# A nanobody against a DUF1330 domain-containing protein

The target is a DUF1330 domain-containing protein from Alphaproteobacteria.

Target sequence: MRRMMAEFVDPARDALAAFRELPDDRPIMMLNLIRYRPRAVYPAAHPLIGEEISGKDAYGRYRREAAAPFERAGGEQIWAGAPDLTVIGPRDENWDLAFIARYPTGAAFIAMLKDPDYQAAVVHRQAGVADSRLIRCGEPGR

Starting nanobody, numbered sequentially rather than by an antibody scheme: QVQLVESGGGLVQVGGSLRLSCVVSGSFSIFSEIGWYRQAPGKRREMVADIYLTGDTKYAGSVKGRFTISRDNAKKTSYLQMNNVKPEDTGVYYCRLYFDGEYWGQGTQVTVSS

Predicted complex (target, then binder):
Amino acid sequence: MRRMMAEFVDPARDALAAFRELPDDRPIMMLNLIRYRPRAVYPAAHPLIGEEISGKDAYGRYRREAAAPFERAGGEQIWAGAPDLTVIGPRDENWDLAFIARYPTGAAFIAMLKDPDYQAAVVHRQAGVADSRLIRCGEPGR
Amino acid sequence: QVQLVESGGGLVQVGGSLRLSCVVSGSFSIFSEIGWYRQAPGKRREMVADIYLTGDTKYAGSVKGRFTISRDNAKKTSYLQMNNVKPEDTGVYYCRLYFDGEYWGQGTQVTVSS
């Protein structure tokens, strides 16, 4: 039986609202799972529209261009992995990249989302990502 | 610094149409909610419509099916298409931008006449 899989690229409105209501006095861990599009999909007005760019390469552009705003927000990638296999989950669920980014606070992550350099970079993430998870975690024992 | 400038208000006949625009100057995050609120004389300011980047919209019951909100992130602009307007749609229409803080425009008057 095939299951309809929703594609998640951008944060949901209500998730961002809830995020801002969580404690903001401690570091947060942002758990990431990324699945690339086979080919990047850019907006019609974007200079890269119609180019043969893989989703992975588009995500690479995003990472390069988002590096400065990420660093300014105090972000740090503390772990990264190349997913080999989903051991528990839907049999057709595959991920291309997994990583954990630490931010000093939730407000720091929100500030990155407002950074003009991040705003210039995010189009590449939207173009390259077919599906993703972004899960805010606190310290263990909380 | 963020400023919001509404335009497109004016006089419109009952049953007519009008399109309001709100241009954001300064810092703008695509993750912001952009909304339109209105205030009639003697009444509280009320939500009319709201839109998020994913196309997720909210409408007041009194305008659903008649008004359409849209946004153009490249132009930092939101539009409110008002169709089949009624006398009760008369008021000052305000643009609101929200992400982690709230910003308002100065408002544009819409007057519906018979």

All structures and outcomes here are computed, and none has been tested by experiment.

## Trial 1: Y52H

Replacing the binder's CDR2 residue Tyr52 with histidine gives a large predicted loss. The tyrosine lies against Pro11, Ala12 and Arg13 of the target and hydrogen-bonds to the backbone of Pro11. The variant cannot be placed reliably, so the histidine's contacts are unknown. Its shorter ring probably cannot both cover this surface and reach the backbone. The starting design remains the incumbent.

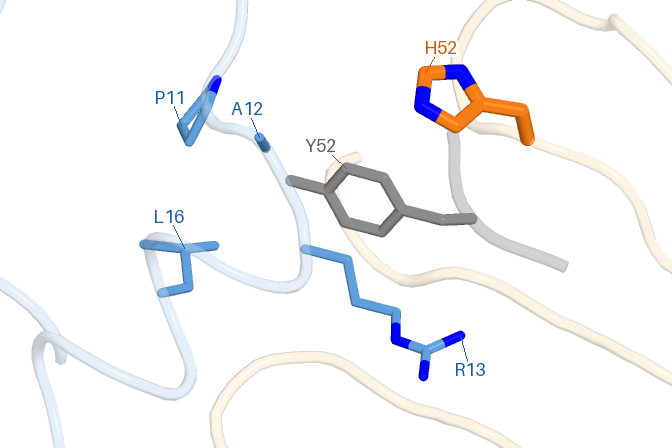
Y52H beside target Pro11, Ala12, Arg13 and Leu16, with the old side chain in gray, the new one in orange and target residues in blue. These views use one predicted model apiece and draw its polar contacts as dashes; the text follows the consensus of the predictions, so the two can differ.

## Trial 2: T54V/K58R

With T54V and K58R, both in CDR2, predicted affinity rises. The binder's Thr54 only grazes target Pro11, and valine makes no lasting contact. Lys58 sits near target Arg13, an unfavorable pairing of positive charges. Arginine keeps that charge but also rests against Arg13, as flat guanidinium groups can. Elsewhere, binder Phe31 gains contact with target Val122, while binder Asp100 loses contact with target Ile110. This trial alone cannot apportion the credit, and both substitutions pass into the new incumbent.

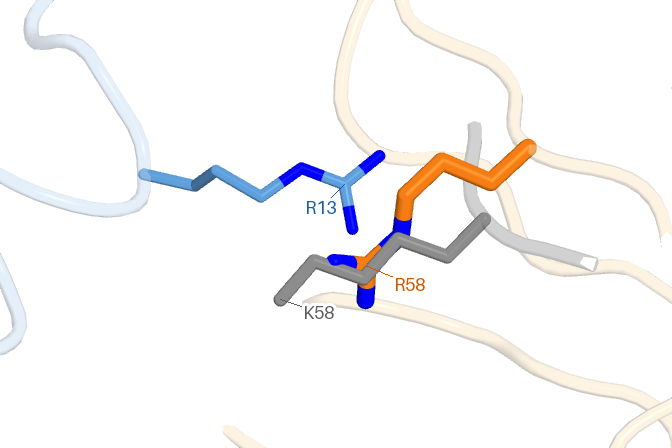
K58R next to target Arg13.

## Trial 3: D50Q

The CDR2 substitution D50Q ranks worse than the incumbent. The binder's Asp50 forms a salt bridge with target Arg13, whereas glutamine scarcely reaches that residue. A neutral amide cannot balance the arginine's charge, which likely explains the loss even though binder Asp56 offers another acid nearby. Asp50 stays.

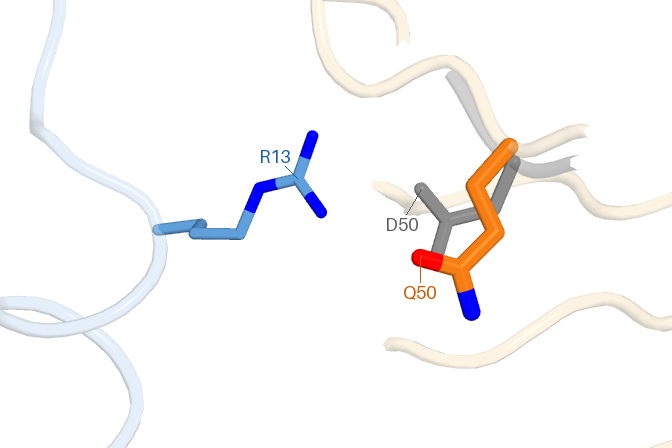
D50Q and target Arg13.

## Trial 4: Y98E

Y98E, in CDR3, is predicted to be harmful. The binder's Tyr98 just brushes target Arg20. Glutamate could in principle pair with that arginine, but here it forms no persistent contact with the target. So small a change in contacts does not explain the result, although the ring may help support its own loop. The incumbent keeps Tyr98.

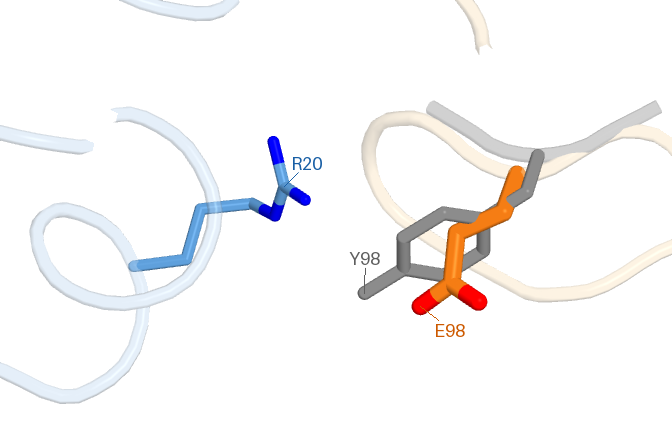
Y98E near target Arg20.

## Trial 5: D50Q/I51W

Combining D50Q with the adjacent I51W makes predicted affinity fall sharply, and no dependable binding arrangement emerges. The binder gives up the salt bridge from Asp50 to target Arg13, along with Ile51, which only skims that arginine. Because D50Q alone costs less, the tryptophan appears to add damage, perhaps by crowding the base of CDR2. Neither substitution is kept.

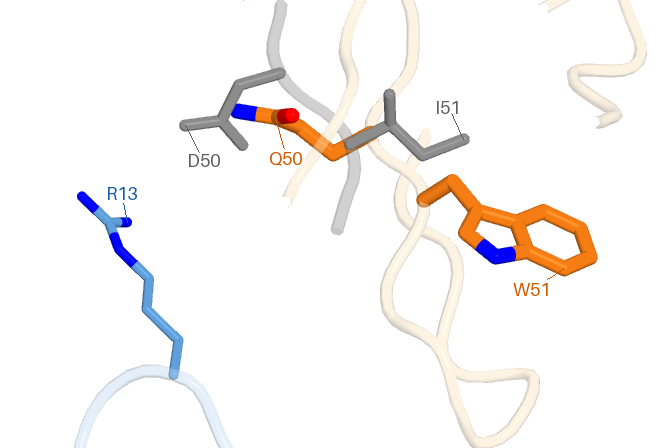
D50Q/I51W with target Arg13.

## Trial 6: I30F/Y52D

The pair I30F/Y52D ranks far worse. In the incumbent, CDR1 residue Ile30 touches target Gln119 and Val122 and hydrogen-bonds to Gln119 through its backbone. Binder Tyr52 spans the target's Pro11, Ala12, Arg13 and now Leu16. The variant's position on the target is too uncertain to assign contacts. Aspartate might seem a good partner for Arg13, but it lacks the ring's reach and surface, and phenylalanine may be too bulky at position 30. The effects cannot be separated, and both substitutions are dropped.

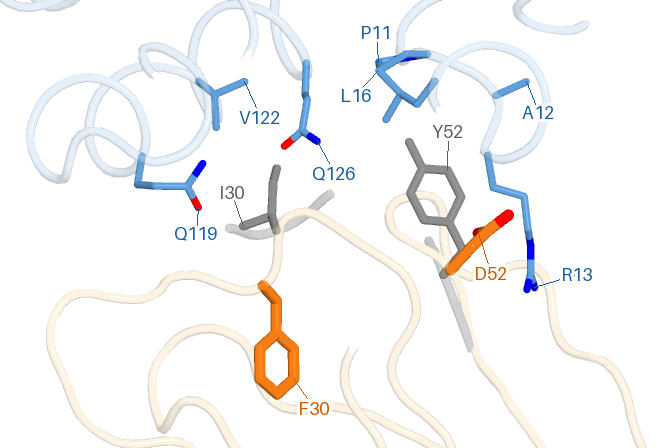
I30F/Y52D laid onto the earlier design's pose, with target Pro11, Ala12, Arg13, Leu16, Gln119, Val122 and Gln126.

## Trial 7: R58K

Returning binder position 58 to lysine with R58K leaves predicted affinity about the same. The packing against target Arg13 disappears, the like charges remain close, and binder Asp100 recovers its contact with target Ile110. The two basic residues therefore seem interchangeable. Since this variant differs from the start only by T54V, it also suggests that the gain in trial 2 comes mainly from position 54. The incumbent retains Arg58.

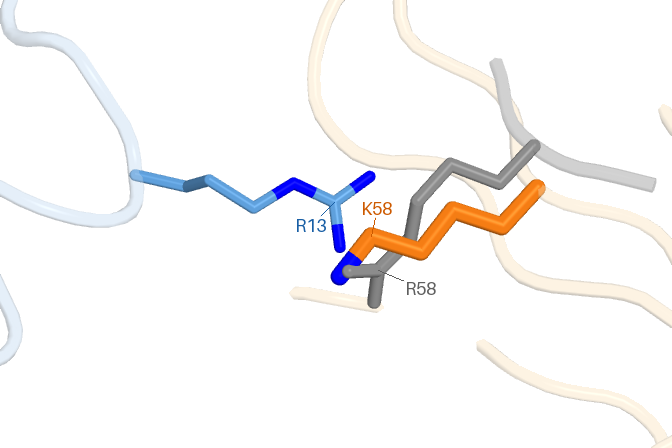
R58K beside target Arg13.

## Trial 8: V54E

V54E brings a predicted gain. Neither valine nor glutamate at this CDR2 position of the binder holds a stable contact with the target, so the contacts do not account for it. An effect on loop shape or long-range electrostatics is possible, but no one side-chain property clearly explains the apparent benefit of both valine and glutamate over threonine. The Glu54 variant becomes the incumbent.

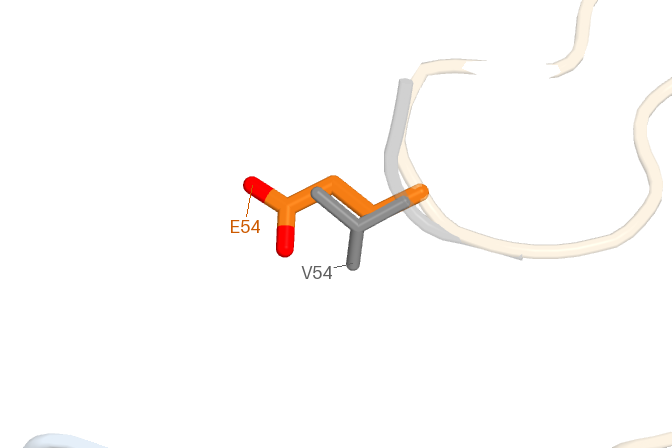
V54E, with no target residue close enough to be drawn.

## Trial 9: S29G/Y98E

Predicted affinity is much lower with S29G/Y98E. The binder's Ser29, in CDR1, hydrogen-bonds to the backbone of target Leu113 and to Gln119, and it nestles against Lys114. Glycine retains only a faint touch on Gln119. Binder Ile30 also loses its packing against Gln119, and binder Tyr52 its contact with target Leu16.

This time the binder's Glu98 does form a salt bridge with target Arg20, but it does not rescue the design. Y98E alone caused a smaller loss on the previous incumbent, so removing the serine hydroxyl probably adds to the harm. Both substitutions are discarded.

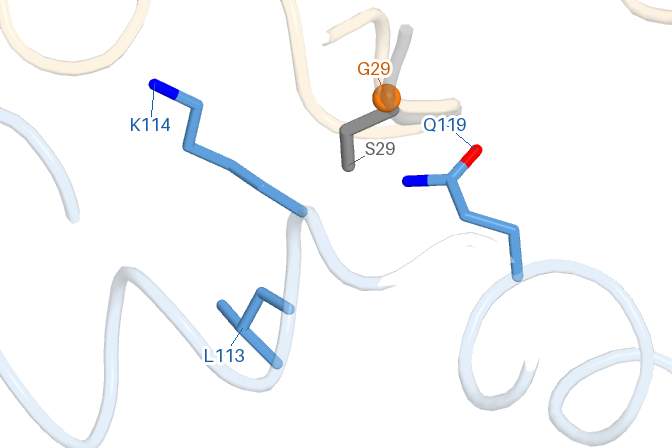
S29G among target Leu113, Lys114 and Gln119.

## Trial 10: D50E/Y52I

Together, D50E and Y52I produce a large predicted loss, and the model finds no convincing placement for the binder. Glutamate preserves the charge with which Asp50 pairs with target Arg13, but extends it by one carbon. Isoleucine is hydrophobic, yet has neither the flat ring of Tyr52 nor a hydroxyl for the target's Pro11 backbone. Given trial 1, losing the tyrosine could be sufficient, leaving the effect of Glu50 unresolved. The incumbent stands.

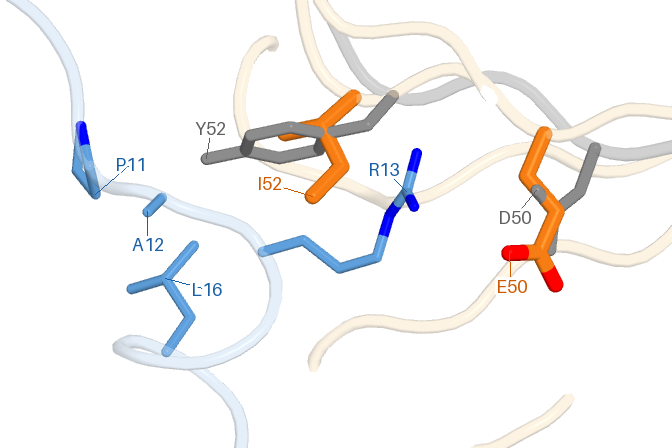
D50E/Y52I with target Pro11, Ala12, Arg13 and Leu16.

## Trial 11: S29G/L53F

S29G/L53F is predicted to be very harmful. In CDR2, phenylalanine leans on target Asp10 just as Leu53 does. Glycine at binder position 29 again forfeits the hydrogen bonds to target Leu113 and Gln119. Packing is also lost between binder Ile30 and target Gln119, Phe31 and target Val122, and Tyr52 and target Leu16. The resemblance to trial 9 suggests that Ser29 steadies the wider interface, although a cost from Phe53 cannot be excluded. Neither substitution is carried forward.

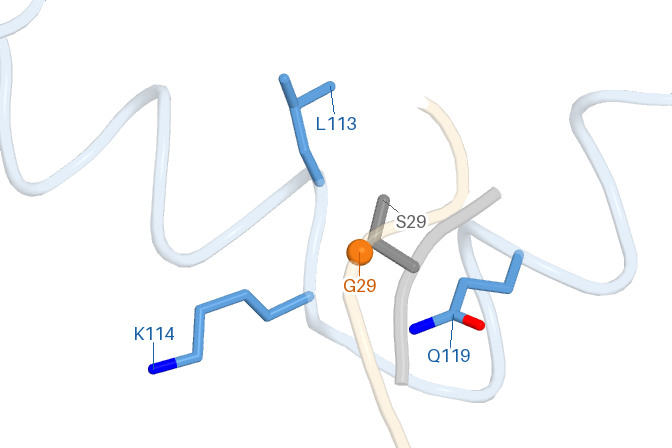
S29G facing target Leu113, Lys114 and Gln119.

## Trial 12: S29Q/I30T

Changing two CDR1 neighbors with S29Q/I30T ranks far worse than the incumbent. Binder Gln29 touches target Lys114 and Gln119 but makes neither of the serine's hydrogen bonds, probably because it is too long for their geometry. Binder Thr30 keeps the backbone hydrogen bond to Gln119 and adds another, but gives up the isoleucine's packing against Gln119 and Val122. Binder Phe99 also gains packing against target Arg20. The new contacts apparently cannot repay those lost, and Ser29 and Ile30 remain.

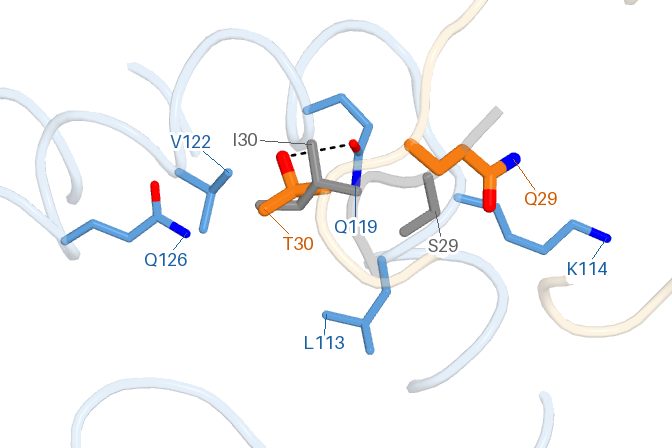
S29Q/I30T with target Leu113, Lys114, Gln119, Val122 and Gln126.

## Trial 13: Y52N

With Y52N alone, predicted affinity drops steeply and the binder's placement becomes unreliable. Asparagine can donate a hydrogen bond, but it is much shorter than tyrosine and offers little surface to target Pro11, Ala12, Arg13 and Leu16. Together with the histidine result, this suggests that the site needs a large ring and a far-reaching donor in the same side chain. Tyr52 is retained.

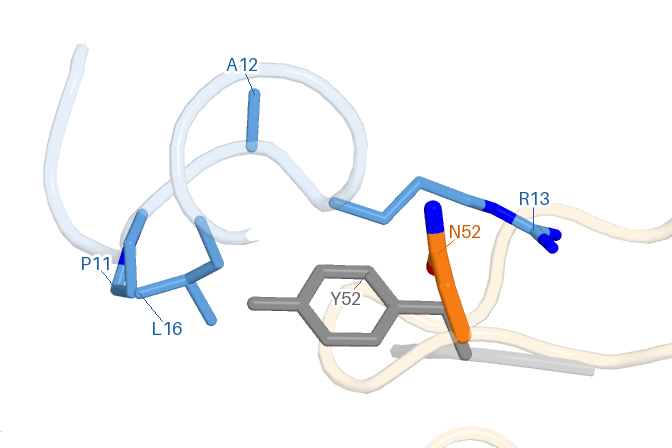
Y52N laid onto the earlier design's pose, beside target Pro11, Ala12, Arg13 and Leu16.

## Trial 14: F31L/F99W

The outcome of F31L/F99W is a heavy predicted loss. The binder's Phe31, in CDR1, links target Asp10 and Pro11 in a loop with the helical residues Leu113 and Val122. Phe99, in CDR3, lies against target Ile110, Leu113 and Lys114, and its backbone hydrogen-bonds to Arg20. The variant yields no trustworthy complex. Leucine may underfill one site or tryptophan overfill the other, but the pair does not reveal which. Both phenylalanines stay.

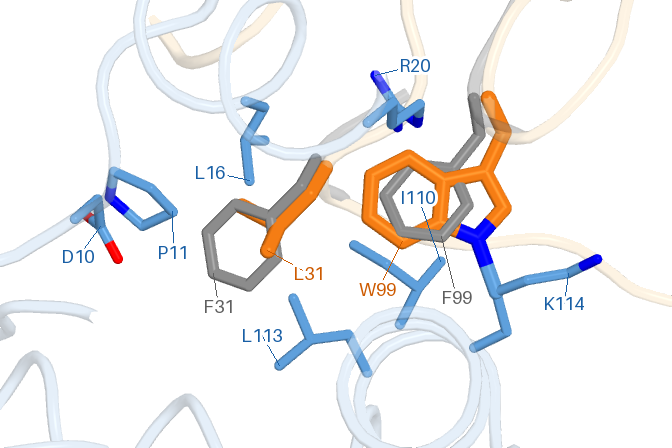
F31L/F99W with target Asp10, Pro11, Leu16, Arg20, Ile110, Leu113 and Lys114.

## Trial 15: I51L/F99E

For I51L/F99E, predicted affinity is far lower. Binder Leu51 grazes target Arg13 just as isoleucine does. Binder Glu99 keeps the backbone hydrogen bond to target Arg20 and gains a salt bridge with Lys114, but loses the ring's contacts with Ile110 and Leu113. In CDR1, Ser29 loses both hydrogen bonds and Ile30 no longer rests against target Gln119. Placing a charge on a hydrophobic patch is the likelier cause, though I51L is not tested separately. The incumbent is unchanged.

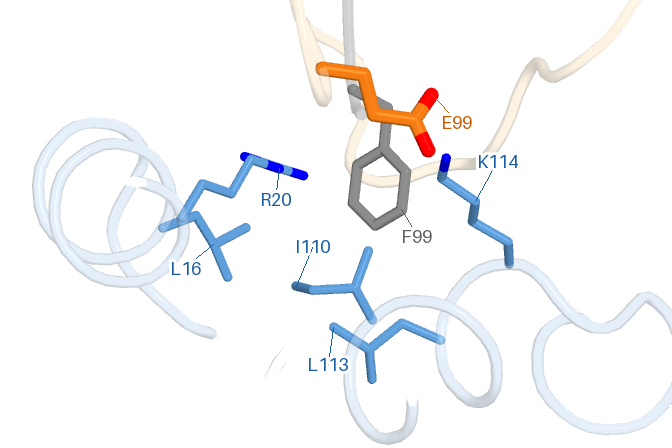
F99E with target Leu16, Arg20, Ile110, Leu113 and Lys114.

## The resulting design

The best design is the incumbent from trial 8, which carries T54E/K58R relative to the start. It ranks far better than the starting nanobody, and its predicted interface is moderately confident.

Final sequence: QVQLVESGGGLVQVGGSLRLSCVVSGSFSIFSEIGWYRQAPGKRREMVADIYLEGDTRYAGSVKGRFTISRDNAKKTSYLQMNNVKPEDTGVYYCRLYFDGEYWGQGTQVTVSS

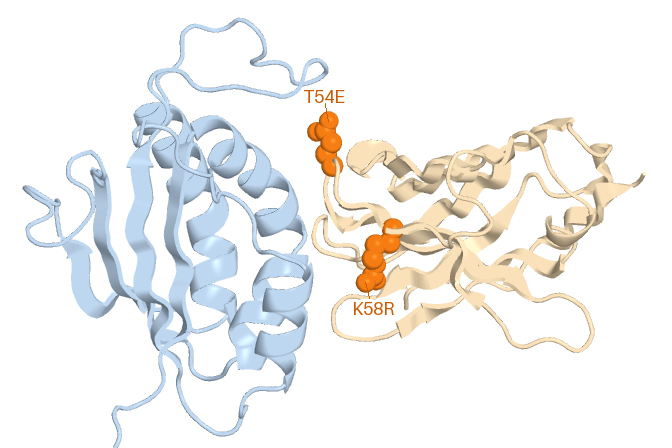
The whole final complex, with the target in pale blue, the binder in pale orange and side chains that differ from the start as orange spheres.

## What this target wants from a binder

Around target Arg13, the predictions favor acidic partners and an aromatic cover. Binder Glu33, Asp50 and Asp56 form salt bridges with it in the final model, although only Asp50 is probed. Tyr52 covers the arginine and its neighbors while bonding to the target's Pro11 backbone, and every variant lacking it ranks far worse.

On the helical surface, the predictions favor a small hydroxyl at binder position 29 for target Leu113 and Gln119, a branched hydrophobe at 30 for Val122, and phenylalanines at 31 and 99 around Leu113. These preferences rest on paired substitutions and are individually less certain. Binder Asp100 supplies an acid for target Lys114.

At the margins, binder position 58 accepts lysine or arginine, while the contacts leave the predicted preferences for Glu54 and Tyr98 unexplained. The predictions argue against shortening Tyr52, neutralizing Asp50, replacing Ser29 or adding bulk at position 51. They also discourage trading an aromatic ring in CDR3 for an acid, even when a new salt bridge forms.